User: I want to learn what makes a nanobody better against a bacterial oxidoreductase. The target sequence, possibly only one domain of the protein, is: MSRMVRDVMSLDAIAVEPMTSVARAAHLMRDQDVGGVLVSYDRDLFGMLTDRDIVVRTVAEDRDPHTTRVGSVCTRPPVVTLAPEDTTDHAAELMRRHAVRRLPVVEGDGSPVGIVSLSDLAATEEPDSPLADISRASPDR
The starting nanobody is: EVQLVESGGGLVQAGESLRLSCAASGSTSGIFTMGWYRQPPGKQREGVAAISSGGSPYYAESVKGRFAISKANAKNTVYLQMNSLRPEDTAVYYCKVMESSGAYWGQGTQVTVSS

Structure prediction before any mutation:
């Protein structure tokens, strides 16, 4: 039986507003050792920004990270999300289907409560599980 | 701005209980989670428990069944009931709130569990 997302998700998620600069978001990711942050406005999930988004949608497009706002480069609505009650198998399936390594976790009222990463899923699996093998795969996917 | 004040830490023996509290003040309308984090001696800070604005609790695996998080909405106060304490629960415990502009942390309160 698969565990639930609420049992494995990171409790130390960080949120930024859409008007936050990409440079500041990058500093937060570095300083907090995280690969993604929630983008929220007034307690509503606006999107999710990953270190990959910064590379692909800012640096690769020759945009200035000090003036580019996270709201313009983050993964925008409709945002693929998980419920706390979703299974870890469902989370892995969604990550695979959408080619993402992180998904926001939101409650029924839309409130963000955490982030689940592929590493979170793998860390709670047995060493020989297929999910552990997937989590060690190249980020090029 | 949000200000956080923790209380309730102390020295206890293994198997005993403590209750931590954290009161949030200031601009609290944007808060969507409140929680507890701890930093054991010589280790990185780790999440312990969180409670959403809707009242749903979330726990780290290491504390499930022993700790209970709750909140008093009218006071913007979160509580952590820590039962069946073990020496490995020894840490500085920090209150944290998450809101749309980032996170705010308390100053921390020491919990020491002797064997």
């Amino acid at each position: 039986m698969s565990r639930m997302v609420r049992d494995v998700m990171s409790l130390d998620a960080i949120a930024v507003e859409p008007m936050t600069s990409v440079a500041r978001a990058a500093h937060l990711m570095r300083d907090q050792d995280v690969g993604g942050v929630l983008v929220s406005y007034d307690r509503d999930l606006f999107g999710m920004l990953t270190d990959r988004d910064i590379v692909v949608r800012t640096v690769a497009e020759d945009r200035d990270p000090h003036t580019t706002r996270v709201g313009s480069v983050c993964t925008r609505p409709p945002v693929v999300t998980l419920a706390p009650e979703d299974t870890t198998d469902h989370a892995a399936e969604l990550m695979r289907r959408h080619a993402v390594r992180r998904l926001p976790v939101v409650e029924g009222d839309g409130s963000p409560v955490g982030i689940v990463s592929l590493s979170d899923l793998a860390a709670t699996e047995e060493p020989d599980s297929p999910l552990a093998d997937i989590s060690r795969a190249s980020p090029d996917r | 701005e949000v200000q956080l004040v923790e209380s309730g830490g102390g020295l206890v023996q293994a198997g005993e209980s403590l209750r931590l509290s954290c009161a949030a003040s200031g601009s609290t309308s944007g808060i969507f989670t409140m929680g507890w984090y701890r930093q054991p001696p010589g280790k990185q800070r780790e999440g312990v428990a969180a409670i959403s604005s809707g009242g749903s609790p979330y726990y780290a695996e290491s504390v499930k069944g022993r700790f209970a998080i709750s909140k008093a909405n009218a006071k913007n106060t979160v509580y952590l009931q820590m039962n069946s304490l073990r020496p490995e629960d020894t840490a500085v415990y920090y209150c944290k709130v998450m809101e749309s502009s980032g996170a705010y942390w308390g100053q921390g309160t020491q919990v020491t569990v002797s064997s």
How does it sit?

Reply: Mostly through its three CDR loops. In CDR1, Ile31 makes a backbone hydrogen bond to the target's Arg43, and Phe32 packs against Ser40, Arg43 and Pro112. In CDR2, Ser52, Ser56 and Tyr58 hydrogen-bond to Glu107, while Tyr58 also covers Arg6, Met9, Pro84 and Val113. In CDR3, the Lys96 side chain bonds to the backbone of Ala13, Met98 fills a nonpolar patch around Ala13, Ile14, Ala15 and Leu38, and Ser100 and Gly102 pair backbone to backbone with Glu17 and Ala15. From the framework, Tyr37 reaches Leu11 and Asp12, and Lys64 forms a salt bridge with Asp7. Numbering simply counts along each chain. Every gain, loss or lack of effect we discuss is calculated, as are the structures; none is a measurement.

User: The first mutant combines serine 53 to aspartate with proline 57 to glutamate. What do the old residues do?

Reply: Ser53 lightly touches the target's Arg43 and Ser111, and Pro57 makes a backbone hydrogen bond to Arg6. The pair of changes is predicted to be very damaging, so the template stays as it is. The model no longer finds a dependable placement for the nanobody. Two acids near two arginines might sound attractive, so the contacts don't explain the loss, nor which change matters more.

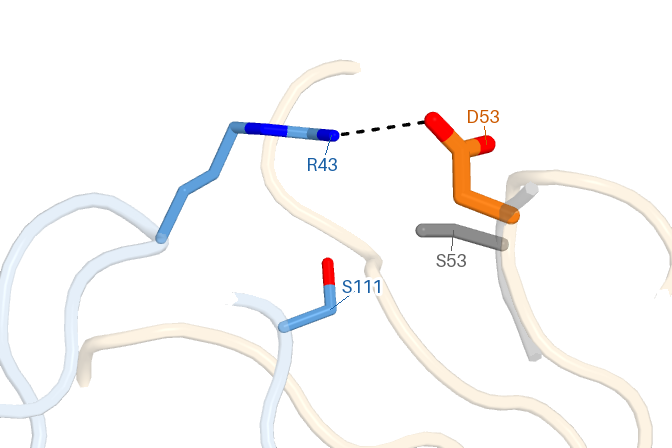
Close-up of serine 53 to aspartate near the target's Arg43 and Ser111, with the old side chain in gray, the new one in orange and the target residues in blue. Only one of the repeated predictions is pictured each time, with dashes for its possible hydrogen bonds; the text counts only contacts that most of the models share.

User: Next, alanine 103 to proline, in CDR3.

Reply: Ala103 has no steady contact with the target. With proline there, predicted binding is improved, and this mutant becomes the template. Pro103 now rests on Ile14 and Leu28. The likely reason is that a larger nonpolar side chain suits these nonpolar neighbors.

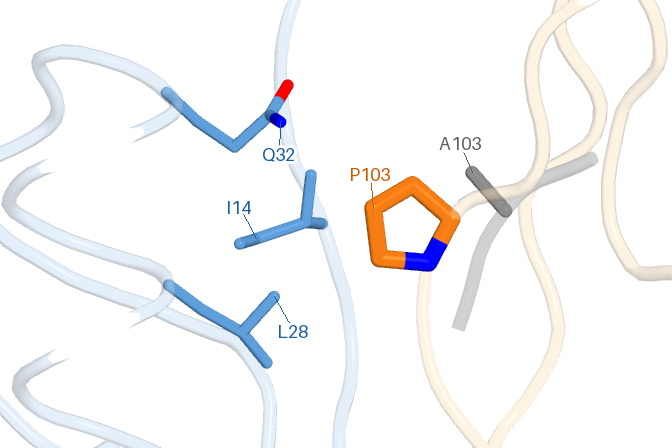
Close-up of alanine 103 to proline beside the target's Ile14, Leu28 and Gln32.

User: What about isoleucine 31 to glutamate, in CDR1?

Reply: In this template, Ile31 only grazes Arg43. The change is nonetheless predicted to be severely harmful, and it is dropped. No reliable arrangement of the complex survives. Opposite charges should attract, so Arg43 alone gives no reason for the failure; the contacts leave it open.

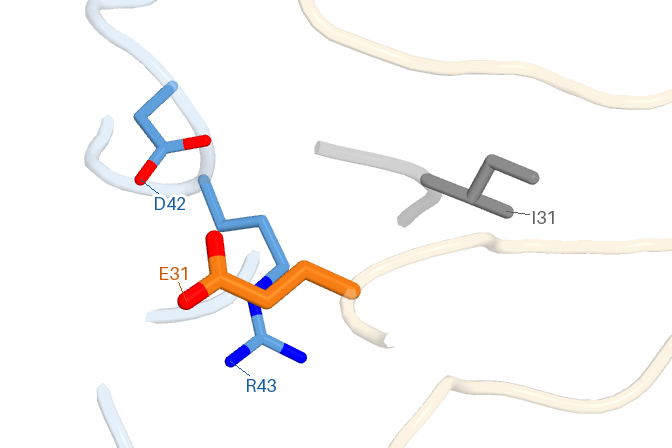
Close-up of isoleucine 31 to glutamate, laid onto the earlier design's pose, near the target's Asp42 and Arg43.

User: And isoleucine 31 to aspartate together with proline 57 to alanine?

Reply: Again Ile31 lies lightly against Arg43, while Pro57 holds Arg6 through its backbone. The modelled interaction gets much weaker, and the template is kept. The predicted pose falls apart once more. An acid at 31 already fails by itself as glutamate, so aspartate may well contribute here, but this pair can't show what the alanine does.

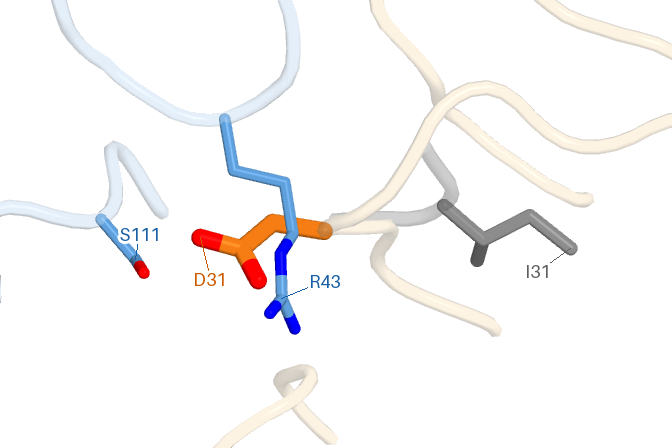
Close-up of isoleucine 31 to aspartate, laid onto the earlier design's pose, near the target's Arg43 and Ser111.

User: Now two neighbors in CDR3: glutamate 99 to serine and serine 100 to valine.

Reply: Glu99 just brushes Ala15. Ser100 does more: it pairs with Glu17 backbone to backbone, adds another hydrogen bond to Glu17 and packs on Asp42. Together the changes are predicted to be advantageous, and the mutant becomes the template. Val100 keeps the backbone pairing but gives up the other contacts, and Ser99 still only brushes Ala15. Phe32 also leaves Asp42, and Tyr58 leaves Val113. The contact list shrinks, so it doesn't account for the gain, and the credit can't be divided.

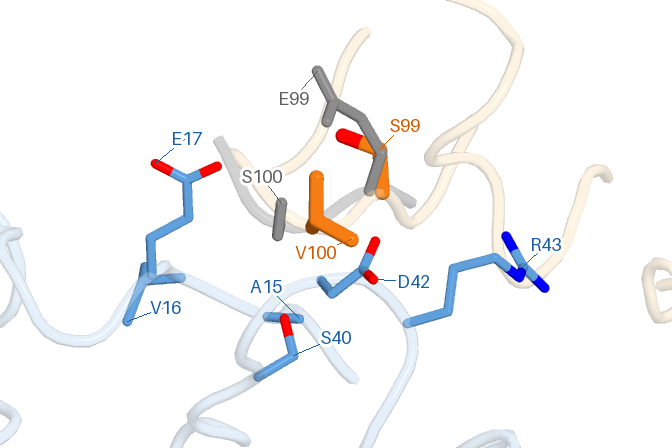
Close-up of glutamate 99 to serine and serine 100 to valine near the target's Ala15, Glu17, Ser40 and Asp42.

User: Then lysine 96 to valine, also in CDR3.

Reply: The Lys96 side chain hydrogen-bonds to the backbone of Ala13. Replacing it is predicted to impair binding badly, so the template doesn't move. The model loses its trustworthy pose. Valine's side chain can't form hydrogen bonds, which probably leaves that partner unsatisfied.

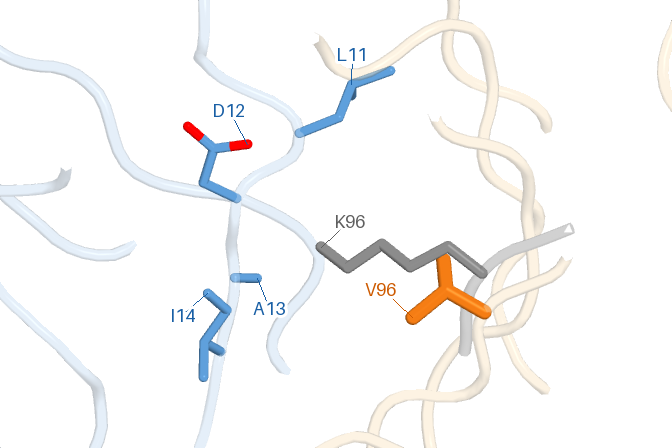
Close-up of lysine 96 to valine near the target's Leu11, Asp12, Ala13 and Ile14.

User: What if valine 100 goes to arginine and proline 103 to leucine?

Reply: Val100 holds the backbone pairing with Glu17, and Pro103 packs on Ile14, Leu28 and Gln32. Predicted binding is sharply reduced, and the mutant is set aside. Arg100 does gain a salt bridge with Asp42, but the pairing with Glu17 disappears, and Leu103 keeps only Ile14. Elsewhere, Ile31 loses its backbone bond to Arg43, although Ser53 gains one to Ser111. The new salt bridge apparently doesn't repay these losses; how the two changes share the blame is unknown.

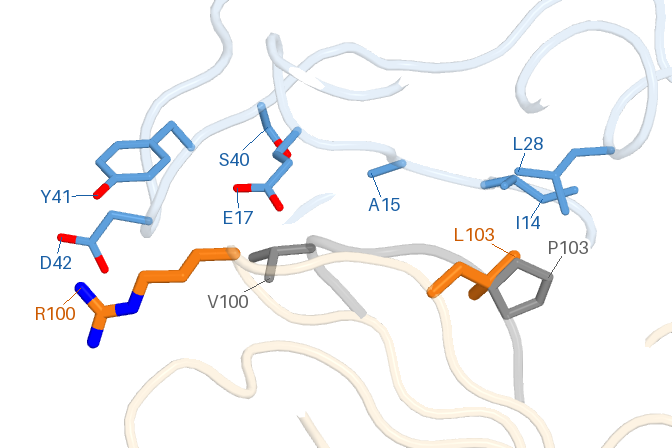
Close-up of valine 100 to arginine and proline 103 to leucine near the target's Ile14, Glu17, Leu28 and Asp42.

User: Isoleucine 31 to valine with proline 103 to glycine?

Reply: Ile31 offers its backbone bond to Arg43, and Pro103 covers Ile14, Leu28 and Gln32. This mutant is predicted to be strongly damaging, so the template stands. Val31 merely grazes Arg43, and Gly103 hardly meets Ile14. Ser53 also loses its hydrogen bond to Arg43, while Lys96 picks up the backbone of Asp12. Glycine has no side chain to cover the nonpolar patch, a plausible part of the loss, though valine 31 is not cleared.

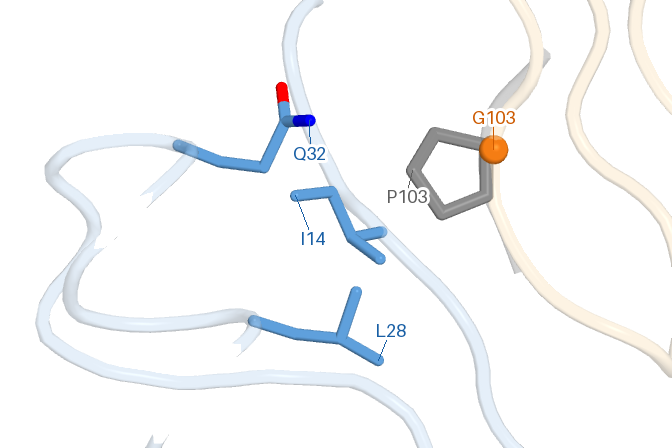
Close-up of proline 103 to glycine near the target's Ile14, Leu28 and Gln32.

User: Glycine 30 to leucine and tyrosine 58 to aspartate?

Reply: Gly30 makes only slight contact with Arg43. Tyr58 is a hub, packing on Arg6, Met9 and Pro84 and hydrogen-bonding to Glu107. The modelled interaction becomes far weaker, and the template is retained. No dependable pose remains. Aspartate lacks the aromatic ring and would bring negative charge toward Glu107, a likely problem, but leucine 30 is never tested apart from it.

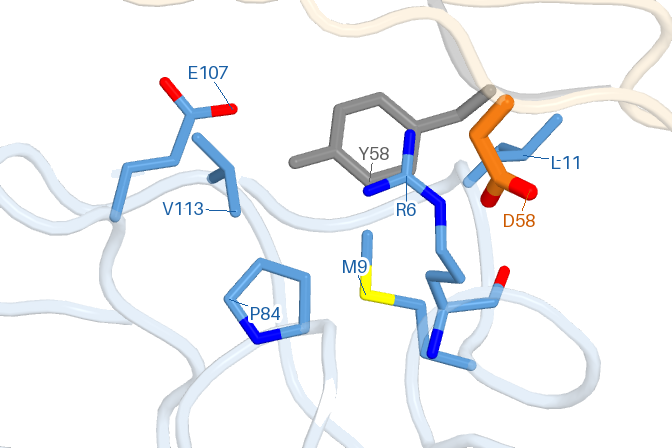
Close-up of tyrosine 58 to aspartate, laid onto the earlier design's pose, near the target's Arg6, Met9, Pro84 and Glu107.

User: Serine 52 to aspartate with glycine 102 to glutamate?

Reply: Ser52 hydrogen-bonds to Glu107, and Gly102 pairs with Ala15 through backbone on both sides. The double change is predicted to be very harmful and goes no further. The placement becomes unreliable. Aspartate would put an acid opposite the acid Glu107, so repulsion is a fair guess; the share due to glutamate 102 is unclear.

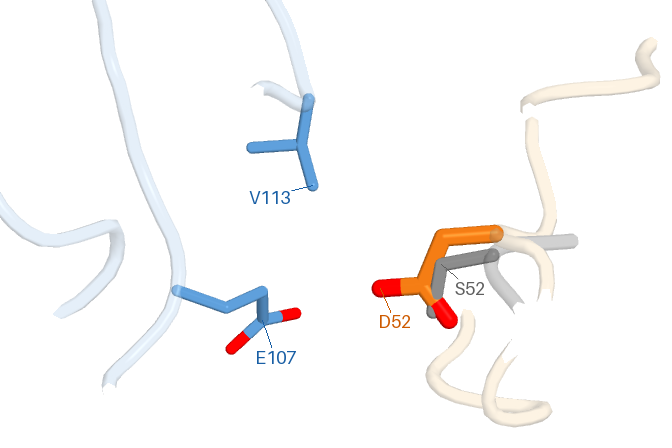
Close-up of serine 52 to aspartate near the target's Glu107 and Val113.

User: Serine 101 to arginine and proline 103 to isoleucine?

Reply: Ser101 has light contact with Ala15, Glu17 and Arg24, while Pro103 sits on Ile14, Leu28 and Gln32. Binding is predicted to be heavily impaired, and the template remains. The model again offers no firm pose. Arginine 101 could repel Arg24, yet Glu17 is also close, and isoleucine is as nonpolar as the patch it faces. The contacts don't settle the cause.

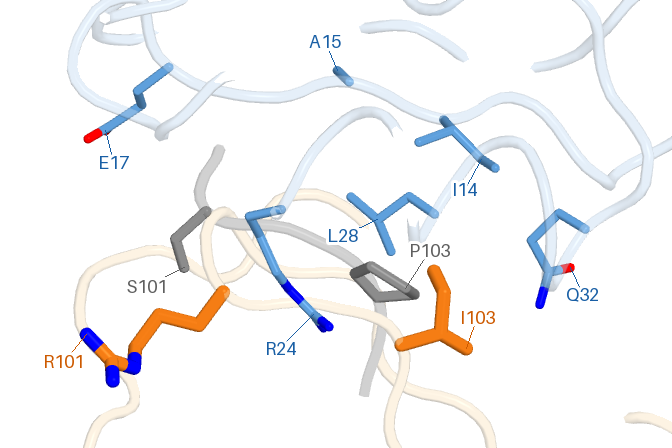
Close-up of proline 103 to isoleucine and serine 101 to arginine near the target's Ile14, Glu17, Arg24 and Leu28.

User: Isoleucine 31 to aspartate, this time with serine 53 to tryptophan?

Reply: Both old residues hydrogen-bond to Arg43, Ile31 through its backbone. The mutant is predicted to be much worse, so nothing is carried forward. The complex has no settled arrangement. This fits the trouble with acids at 31, while the bulky tryptophan may or may not add to it.

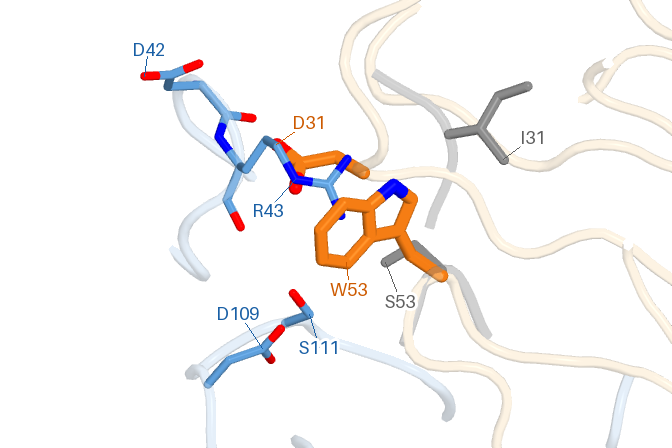
Close-up of isoleucine 31 to aspartate and serine 53 to tryptophan, laid onto the earlier design's pose, near the target's Asp42, Arg43 and Ser111.

User: Serine 29 to histidine and phenylalanine 32 to leucine, both in CDR1?

Reply: Ser29 makes a backbone hydrogen bond to Arg43, and Phe32 packs on Ala15, Ser40, Arg43 and Pro112. The pair is predicted to be helpful, and this mutant is the new template. His29 keeps the backbone bond. Leu32 holds on to Arg43 and Pro112 but leaves Ala15 and Ser40, and Val100 now packs on Glu17 and Ser40. Perhaps the smaller leucine makes room for Val100, but the two changes aren't tested separately.

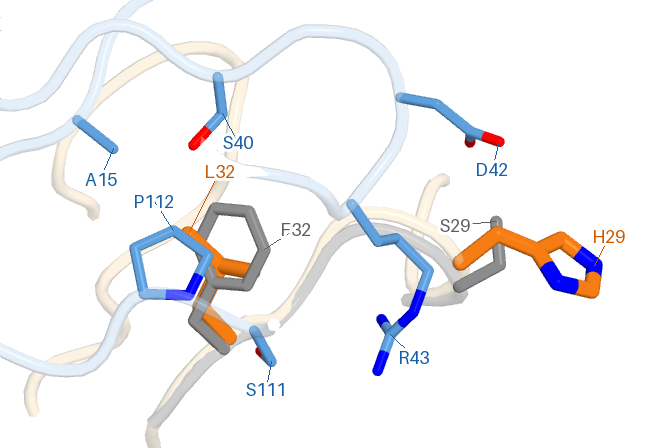
Close-up of phenylalanine 32 to leucine and serine 29 to histidine near the target's Ala15, Ser40, Arg43 and Pro112.

User: From there, leucine 32 to tyrosine and valine 100 to alanine?

Reply: Leu32 packs on Arg43 and Pro112. Val100 pairs with Glu17 by backbone and packs on Glu17 and Ser40. Predicted binding is greatly reduced, and the template is unchanged. Tyr32 shifts to Ala15 and Pro112, and Ala100 keeps only packing on Glu17. The backbone bonds of His29 and Ile31 to Arg43 vanish, as does Gly102's pairing with Ala15. Alanine's smaller side chain probably covers less, but the pair can't be untangled.

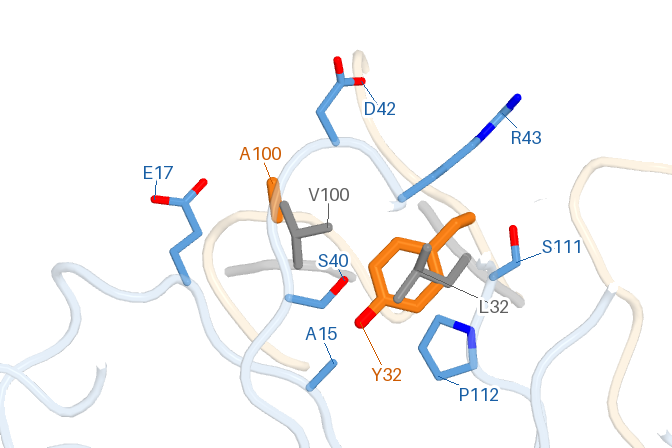
Close-up of leucine 32 to tyrosine and valine 100 to alanine near the target's Ala15, Glu17, Arg43 and Pro112.

User: And glycine 102 to asparagine?

Reply: Gly102 pairs with Ala15, backbone to backbone. The change is predicted to be tolerated, with binding about the same, so the template stays put. Asn102 loses that pairing but hydrogen-bonds to Arg24. Val100 trades its packing on Glu17 for a backbone bond to Ser40, and Ser101 now packs on Glu17. Gains and losses seem roughly to cancel.

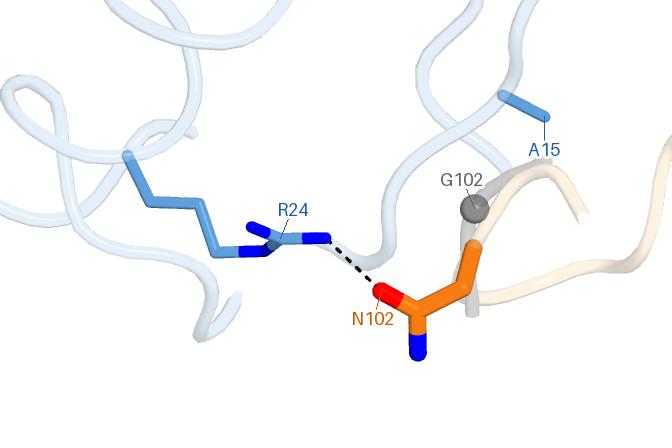
Close-up of glycine 102 to asparagine near the target's Ala15 and Arg24.

User: So which design ends up best?

Reply: The template carrying histidine 29, leucine 32, serine 99, valine 100 and proline 103. Its predicted binding is far better than the starting design's, and its modelled interface is well defined.
The final sequence is: EVQLVESGGGLVQAGESLRLSCAASGSTHGILTMGWYRQPPGKQREGVAAISSGGSPYYAESVKGRFAISKANAKNTVYLQMNSLRPEDTAVYYCKVMSVSGPYWGQGTQVTVSS

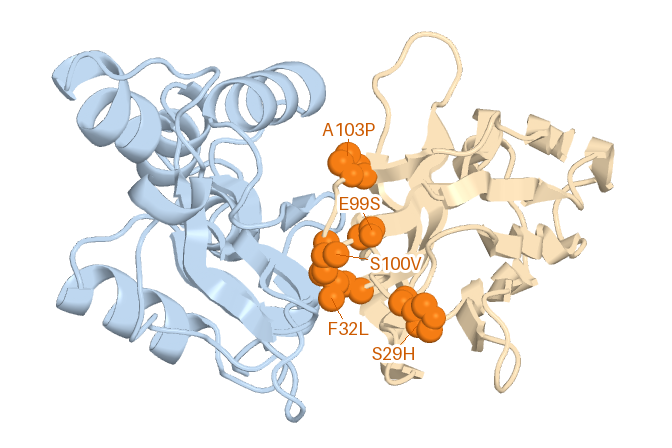
The whole final complex, with the target in pale blue, the binder in pale orange and the side chains that differ from the start as orange spheres.

User: What does this target want from a binder, then?

Reply: The predictions favor a few habits. In CDR3, keep Lys96, whose side chain reaches the backbone of Ala13; valine fails there by itself. Put proline at 103 against Ile14 and Leu28: it helps alone, whereas leucine, glycine and isoleucine appear only in losing pairs. Valine suits 100, where the backbone pairing with Glu17 persists, though it arrives with serine 99; arginine and alanine there both belong to losing pairs. Position 102 accepts glycine or asparagine, while glutamate is suspect. Met98 fits the nonpolar patch around Ile14 and Leu38, but no change tests it.

In CDR1, avoid acids at 31: glutamate fails alone, and aspartate fails in two pairs. Leucine at 32 works alongside histidine 29, near Arg43 and Pro112. In CDR2, keep small, uncharged Ser52 and aromatic Tyr58 facing Glu107, and be wary of adding acids there. Pro57 and Ser53 also look worth keeping, though every change at 52, 53, 57 and 58 comes with a partner, so those lessons are less certain. The broader point is that an attractive new contact, such as arginine 100 with Asp42, doesn't guarantee a better predicted binder if the existing network comes apart.